# Mutational analysis of a nanobody against a phage tail assembly chaperone

The starting nanobody covered a largely helical surface, part acidic and part hydrophobic, on a Hyphomicrobiales protein annotated as phage tail assembly chaperone E, or 41 or 14. All structures and binding outcomes were computed, and none was measured in an assay.

Target sequence: MTKKATTANVILDYPFEHDGREISSLSFRRMRAGDTLIGEKYSNEEQAGFALLAVLAGVDLEVIERLDVEDLEKATRGAAPLMGKQGVLTLKQLDARDEYLTE

Starting nanobody: QVQLQESGGGLVQPGGSLRLSCAASGSISSLSSVGWYRQAPGKQRELVAAITFLGSTNYADSVKGRFTISRDNAKNTVYLQMNSLKPEDTAVYYCTAINIVSMKVYWGQGTQVTVSS

Predicted starting complex, target first:
């Protein structure tokens, strides 16, 4: 089993300005056990997911909410390996490759 | 909670066709990717086809050119058109939905497909 990545940097195809700064990339850290509690703050599954991505990237929730939908998918692909077994399953389904996990 | 119900399985001769349907009860997020998996007796479950919320499709090599996944958002249903069926396609087929933001996974109960003369 290869060593798992500790961070992922996602370059946006559709950068935008937030609080006077250009957001052109997101850098995600590995999900920790405490991060699983983020979803308890939200009744909406999508809001919980956006909040989790925001915490892992160290950005405001609004930054995630303002992503182009293609960049949201790109961000999900980049962050998925950092999010445990469900992240691995998500990535497999987005790529639909039989051999995705051989690395 | 989302519940997935497969239909359209059955017995078919080699070379035949079947169309599987996966209907969701409740609200499936527009941010969901939907996939079809299959499991033959004595084998591990394998991904067959998937369609993302943006409409991109992916297929296992063993089914490329024979199977087509499609999505009807108005009916909240995903389809797997299976053509040129072979005995090795015999399996229980499962529909799966994954919300790509929350990464919650939902599984259907499965529908049997048997390809036999």
């Amino acid at each position: 089993m290869t060593k798992k990545a500790t961070t992922a940097n996602v370059i946006l195809d559709y950068p935008f300005e937030h609080d006077g700064r250009e957001i052109s990339s997101l850098s995600f850290r590995r999900m920790r056990a405490g991060d699983t509690l983020i979803g308890e703050k939200y009744s909406n599954e999508e809001q919980a997911g956006f909040a989790l991505l925001a915490v892992l990237a160290g950005v405001d929730l609004e930054v995630i909410e303002r992503l182009d939908v293609e960049d949201l998918e790109k961000a999900t692909r980049g962050a998925a390996p950092l999010m445990g077994k469900q992240g691995v399953l998500t990535l497999k389904q987005l790529d639909a490759r039989d051999e995705y996990l051989t690395e | 909670q989302v519940q997935l119900q497969e239909s359209g399985g059955g017995l078919v001769q080699p070379g035949g066709s079947l169309r599987l349907s996966c209907a969701a009860s409740g609200s499936i997020s527009s941010l969901s990717s939907v996939g079809w998996y299959r499991q033959a007796p004595g084998k591990q479950r394998e991904l067959v086809a998937a369609i993302t919320f943006l409409g991109s499709t992916n297929y296992a090599d063993s089914v490329k050119g024979r199977f087509t996944i499609s999505r009807d958002n108005a009916k909240n249903t995903v389809y797997l058109q299976m053509n040129s069926l072979k005995p090795e396609d015999t399996a229980v087929y499962y529909c799966t939905a994954i919300n790509i933001v929350s990464m919650k996974v939902y599984w259907g109960q499965g529908t049997q497909v048997t390809v036999s003369s």

Residues are numbered sequentially along each chain, not by an antibody scheme, and belong to the binder unless marked as the target's. CDR1 lay against target E46, F50, L72 and Q93, CDR2 against target V69, E73 and L94, and CDR3 spanned target E45, F50, T76 and T90. Each step mutated the parent, meaning the best design up to that point.

## Contacts across the three CDRs

The first step combined N58L in CDR2 with I100Y in CDR3. N58 had hydrogen-bonded to the backbone of target L94, and the I100 backbone to target T76. The variant's predicted affinity decreased. No reliable pose emerged, so neither mutation could be singled out.

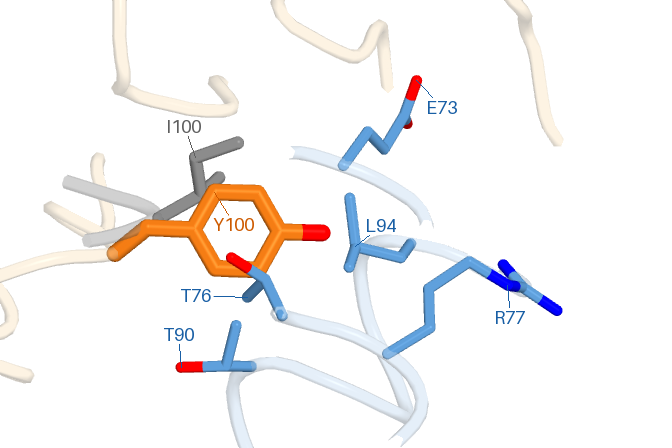
I100Y overlaid on the parent's pose near target E73, T76 and L94, with the old side chain gray, the new one orange and target residues blue. Each close-up shows one of several predicted models, with close polar atoms joined by dashes; some don't hold up in repeat predictions, and the text doesn't count them.

S33D and N99R altered a CDR1 serine hydrogen-bonded to target Q93 and a CDR3 asparagine resting on target E45. The binder's modelled grip tightened, and this variant became the parent. In a shifted pose, D33 formed a salt bridge with target R97, and R99 with target E45 and E46. Charge pairing probably outweighed the proximity of D33 to target E73.

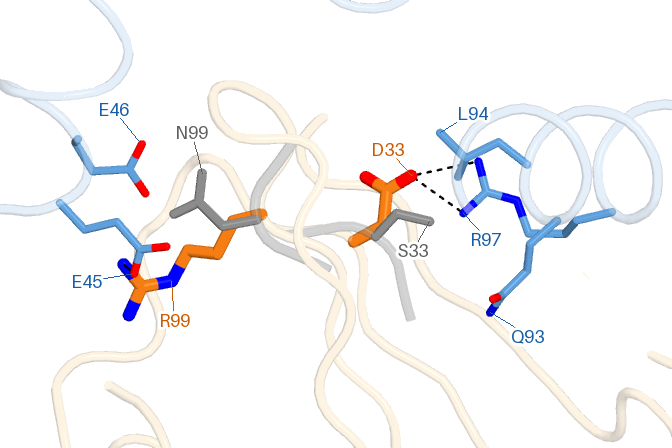
S33D and N99R with target E45, E46, Q93 and R97.

N58D was paired with I98V in CDR3. N58 now bonded to the backbone of target R97 and touched target L101, while I98 lay against target L94. The predicted interaction was greatly weakened. Without a credible pose, the added charge and the shortened hydrophobic side chain both remained possible causes.

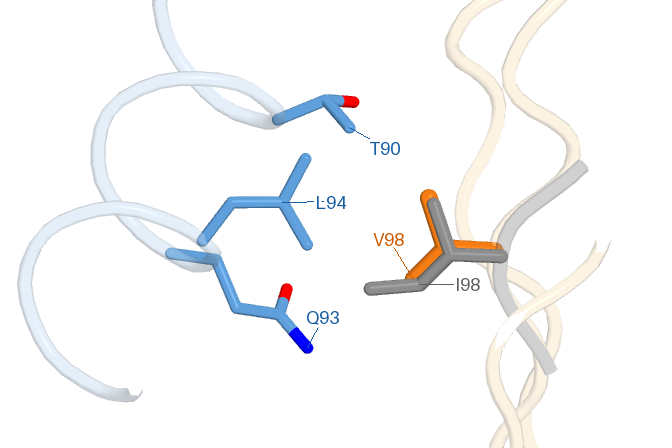
I98V overlaid on the parent's pose beside target T90, Q93 and L94.

The next step tested N58S, at the same asparagine, with V105Y, at a CDR3 valine touching target T90. The variant was predicted to bind about as tightly as the parent, which was retained. S58 met target L101 and T102, the Y59 backbone paired with that of target T102, and Y105 hydrogen-bonded to target Q93. These contacts brought no evident net gain.

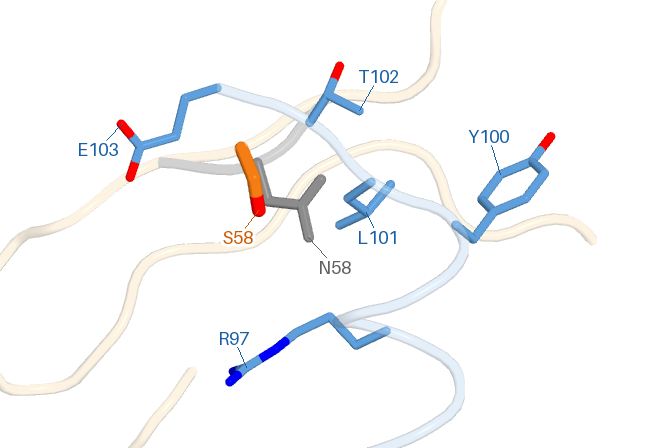
N58S beside target R97, L101 and T102.

F53Y and R99W replaced a CDR2 phenylalanine lying on target E73 and the arginine bridging target E45 and E46. Computed affinity fell sharply, and no pose could be trusted. Tryptophan cannot form those salt bridges, although the added hydroxyl at 53 may also have contributed.

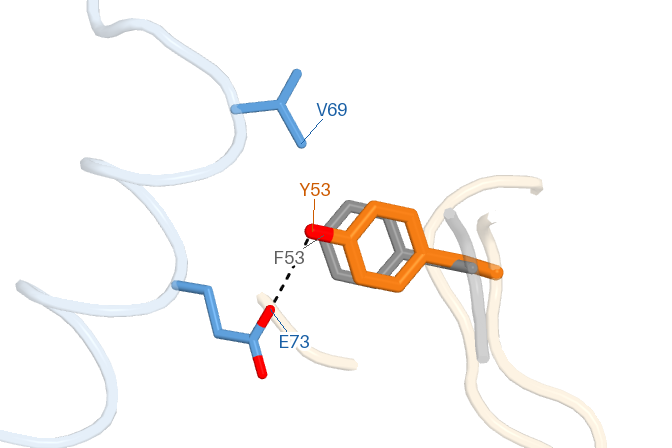
F53Y near target V69 and E73.

L31F enlarged a CDR1 leucine nestled against target F50 and L72, while N58S again replaced the asparagine beside target R97 and L101. The predicted grip tightened, and both mutations were carried forward. F31 kept the leucine's partners, S58 reached target T102, and the Y59 backbone bond reappeared. The ring may have filled the hydrophobic patch better, but neither mutation was tested alone.

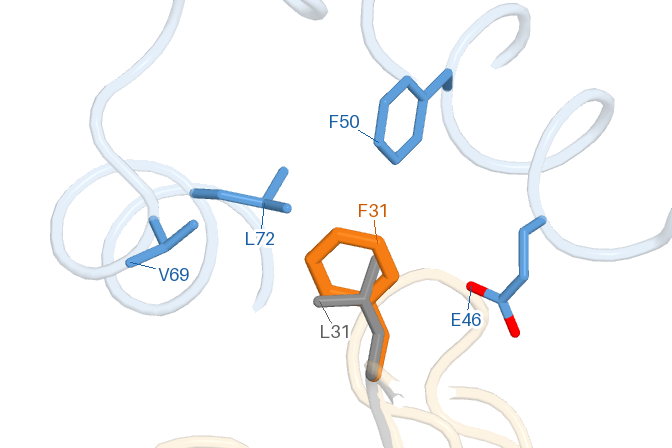
L31F with target E46, F50, V69 and L72.

F31W and S58G changed those same residues, on target F50 and L72 and on target L101 and T102, respectively. The modelled interaction was weakened. W31 left target F50 for target E46 and V69, though it kept target L72. G58 made only glancing contact, and the D33 salt bridge was lost. Tryptophan may have been too large, glycine too small, or both.

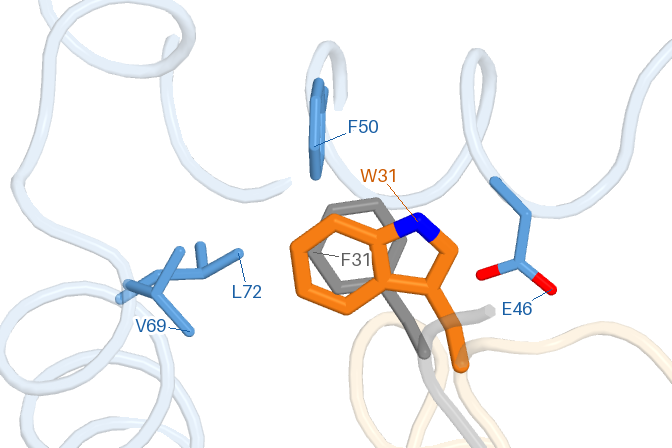
F31W among target E46, F50, V69 and L72.

T52N and S102G affected a CDR2 threonine grazing target R97 and a CDR3 serine hydrogen-bonded to target E45. The result was a far looser predicted binder with no dependable pose. Losing the serine hydroxyl and making the loop more flexible were plausible causes, but T52N could not be excluded.

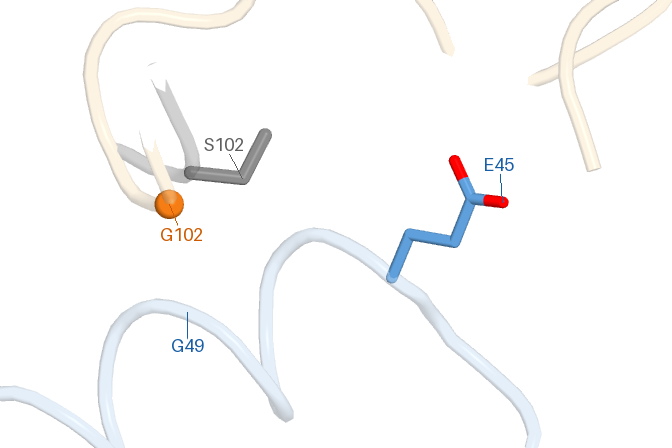
S102G beside target E45 and G49.

## CDR2 and the target's C-terminal segment

S58Y alone replaced the serine tucked against target L101 and T102. Predicted affinity dropped steeply. Y58 lay on target R97 and L101, while the Y59 backbone bond to target T102 and two framework contacts disappeared. The bulky ring probably prevented this segment from settling against the binder.

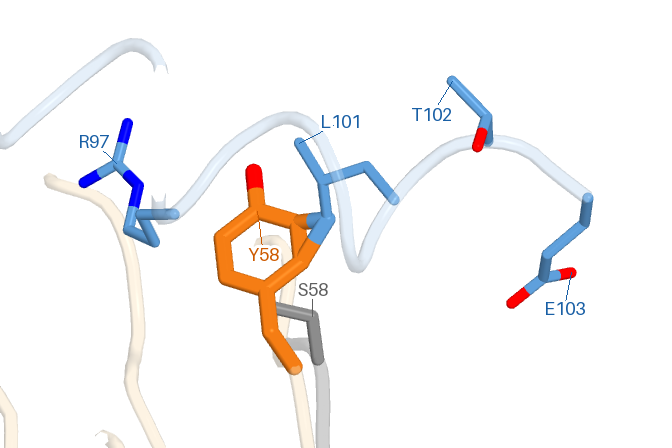
S58Y with target R97, L101 and T102.

L54I and Y59K altered a leucine touching target V69 and the tyrosine paired through its backbone with target T102. The computed grip loosened. I54 still touched target V69, but the K59 backbone paired with target Y100, and S58 and K64 lost target T102. This altered pairing may have suited the segment less well.

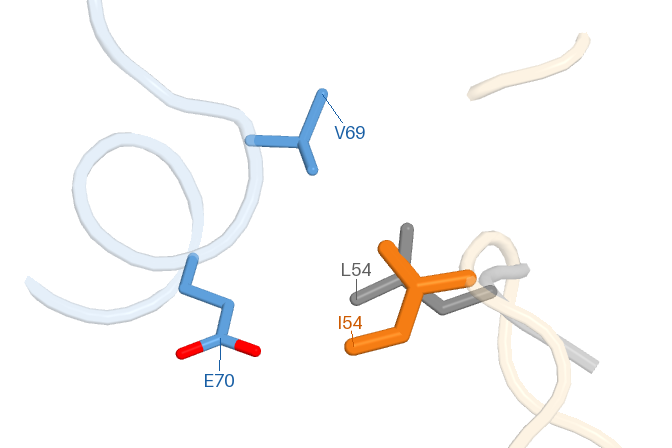
L54I beside target V69 and E70.

## Side chains facing the target's helices

I98V, now on its own, removed one methyl group from the isoleucine contacting target Q93 and L94. The predicted interaction was severely weakened, and no convincing pose remained. Close hydrophobic packing here appeared essential, which could also account for the earlier result with N58D and I98V.

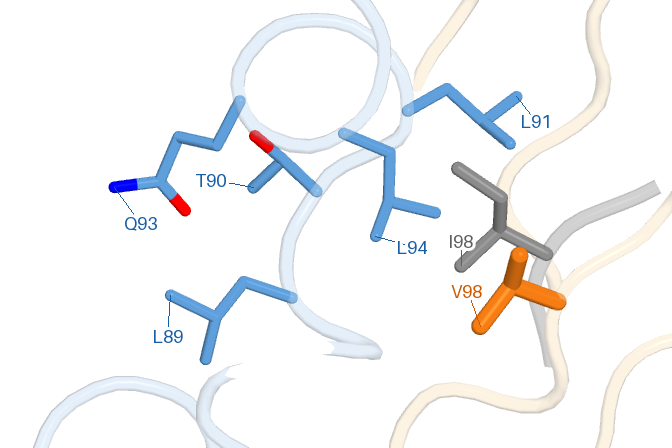
I98V near target T90, Q93 and L94.

F31V was evaluated at the ring resting on target F50 and L72. The variant was a much looser predicted binder than the parent. V31 only brushed target L72, and the I100 backbone bond to target T76 was lost. Valine was probably too short to reach the patch that leucine and phenylalanine had covered.

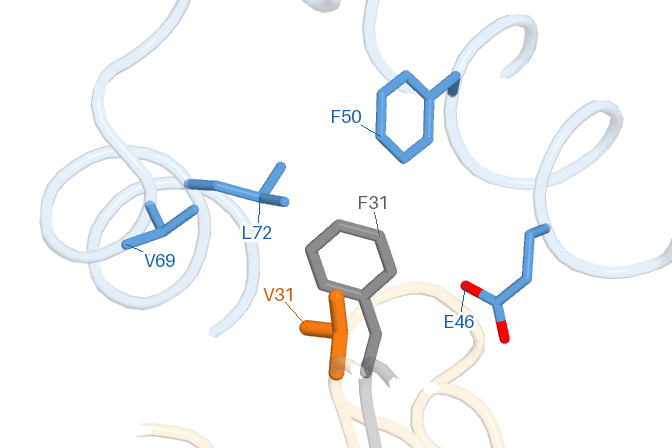
F31V with target F50 and L72.

L54S put a small polar residue in place of the leucine on target V69. Modelled affinity decreased greatly. S54 merely skimmed target E70, and although F53 picked up target V69, it apparently could not substitute for a hydrophobic side chain at 54.

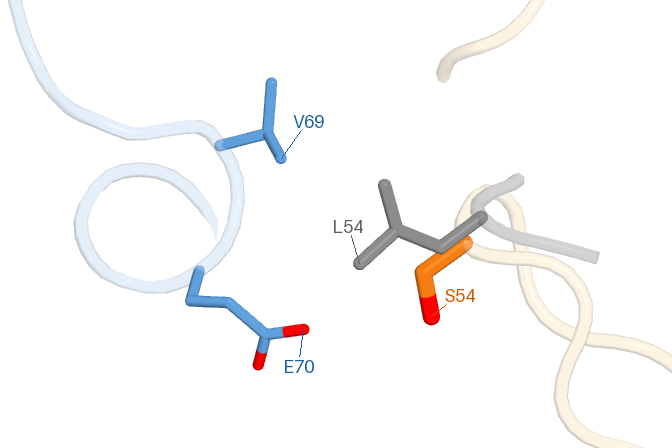
L54S near target V69 and E70.

## The acidic patch and the surface around target R97

S32Y and R99N changed a CDR1 serine with no steady target contact and the arginine bridging target E45 and E46. The predicted grip loosened. Y32 hydrogen-bonded to target E45 and N99 to target E46, but the salt bridges of both R99 and D33 were gone. The new bonds may not have compensated in this combination.

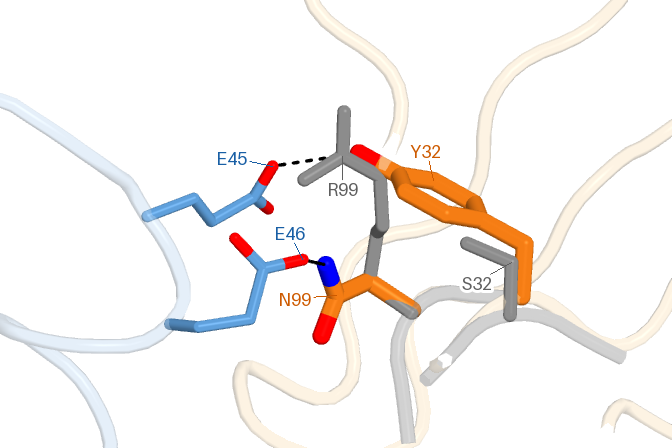
R99N and S32Y with target E45 and E46.

S58N and R99N restored two starting residues, replacing the serine on target L101 and T102 and the same bridging arginine. The computed interaction was weakened. N99 bonded to target E45, while N58 contacted target Y100 and L101. The Y59 backbone bond and the D33 salt bridge were lost, possibly because the larger residue at 58 displaced the target's C-terminal segment.

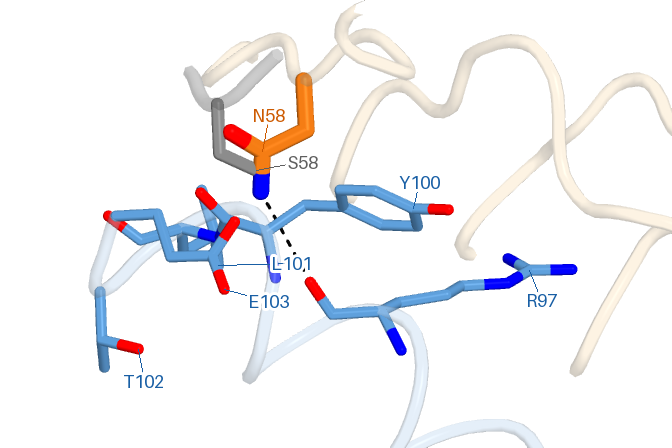
S58N beside target Y100, L101 and T102.

G35T added a side chain at a CDR1 position that had no stable contact with the target. The variant was a tighter predicted binder and became the parent. T35 only grazed target R97, while I98 gained target T90, M103 gained target T76, and two hydrogen bonds elsewhere were lost. Direct contacts did not explain the gain, and threonine may instead have steadied the neighbouring loops.

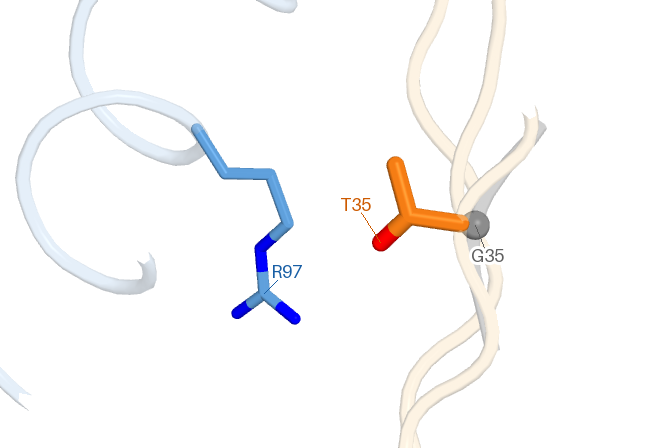
G35T near target R97.

T96Q, at a CDR3 threonine in slight contact with target Q93, was combined with R99N, at the arginine bridging target E45 and E46. Predicted affinity increased, and both mutations were kept. Q96 hydrogen-bonded to target Q93, N99 bonded to both glutamates, and S102 regained its bond to target E45. The longer glutamine probably helped, though its effect was not isolated, and a positive charge at 99 appeared dispensable in this setting.

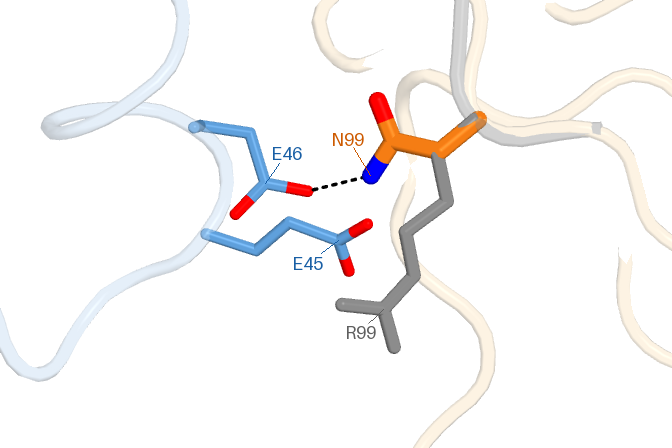
R99N with target E45 and E46.

S29N and S58N enlarged a CDR1 serine hydrogen-bonded to target E46 and the serine against target L101 and T102. The modelled grip loosened greatly. N29 kept its bond, but positions 58, 59 and 64 all lost target T102. This again suggested that asparagine crowded position 58, although S29N may have contributed.

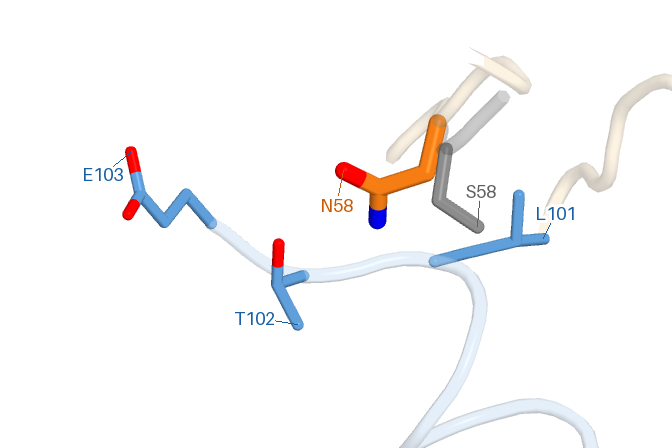
S58N near target L101, T102 and E103.

F53H and S102R replaced the ring lying on target V69 and E73 and the serine bonded to target E45. The predicted interaction was weakened. H53 hydrogen-bonded to target E73 and R102 formed a salt bridge with target E45, but position 53 lost target V69 and N99 lost its bond to target E46. The new polar contacts may have been worth less than those they displaced.

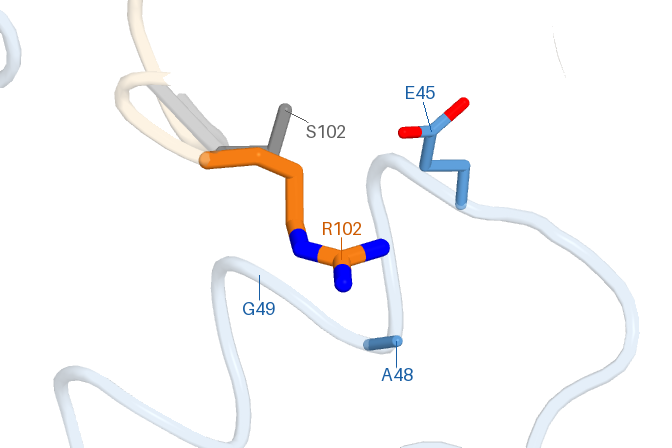
S102R beside target E45, A48 and G49.

## What the predictions favor

The best design carried L31F, S33D, G35T, N58S and T96Q, with position 99 returned to asparagine. It had a confidently modelled interface and was predicted to bind far more tightly than the starting nanobody.

Final nanobody: QVQLQESGGGLVQPGGSLRLSCAASGSISSFSDVTWYRQAPGKQRELVAAITFLGSTSYADSVKGRFTISRDNAKNTVYLQMNSLKPEDTAVYYCQAINIVSMKVYWGQGTQVTVSS

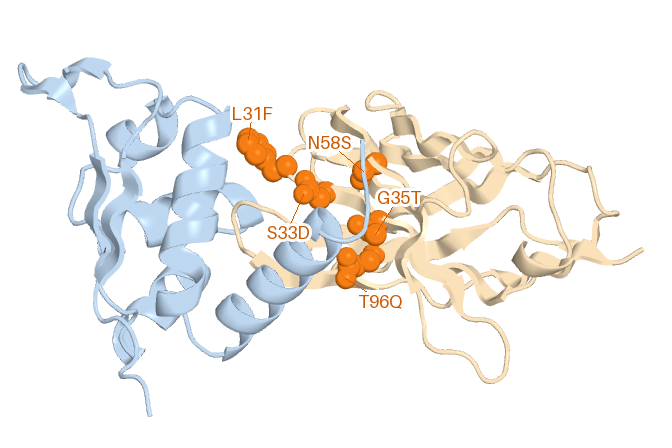
The final complex, with the target pale blue, the binder pale orange and side chains that differ from the start as orange spheres.

The predictions favor sizeable hydrophobic side chains against the target's helices: phenylalanine at 31 by target L72, F53 and L54 over target V69, and isoleucine at 98 on target T90 and L94. At target E45 and E46 they favor hydrogen-bond donors at 29, 99, 102 and 106, with arginine workable but not required at 99. They also favor aspartate at 33 opposite target R97, threonine at 35, and glutamine at 96 reaching target Q93. Serine at 58 appears to leave room for the Y59 backbone to pair with target T102.

The clearest changes to avoid, each tested alone, are valine at 31 or 98, serine at 54 and tyrosine at 58. Paired mutations also argue, less directly, against tryptophan at 31 or 99, more polar rings at 53, and glycine or arginine at 102.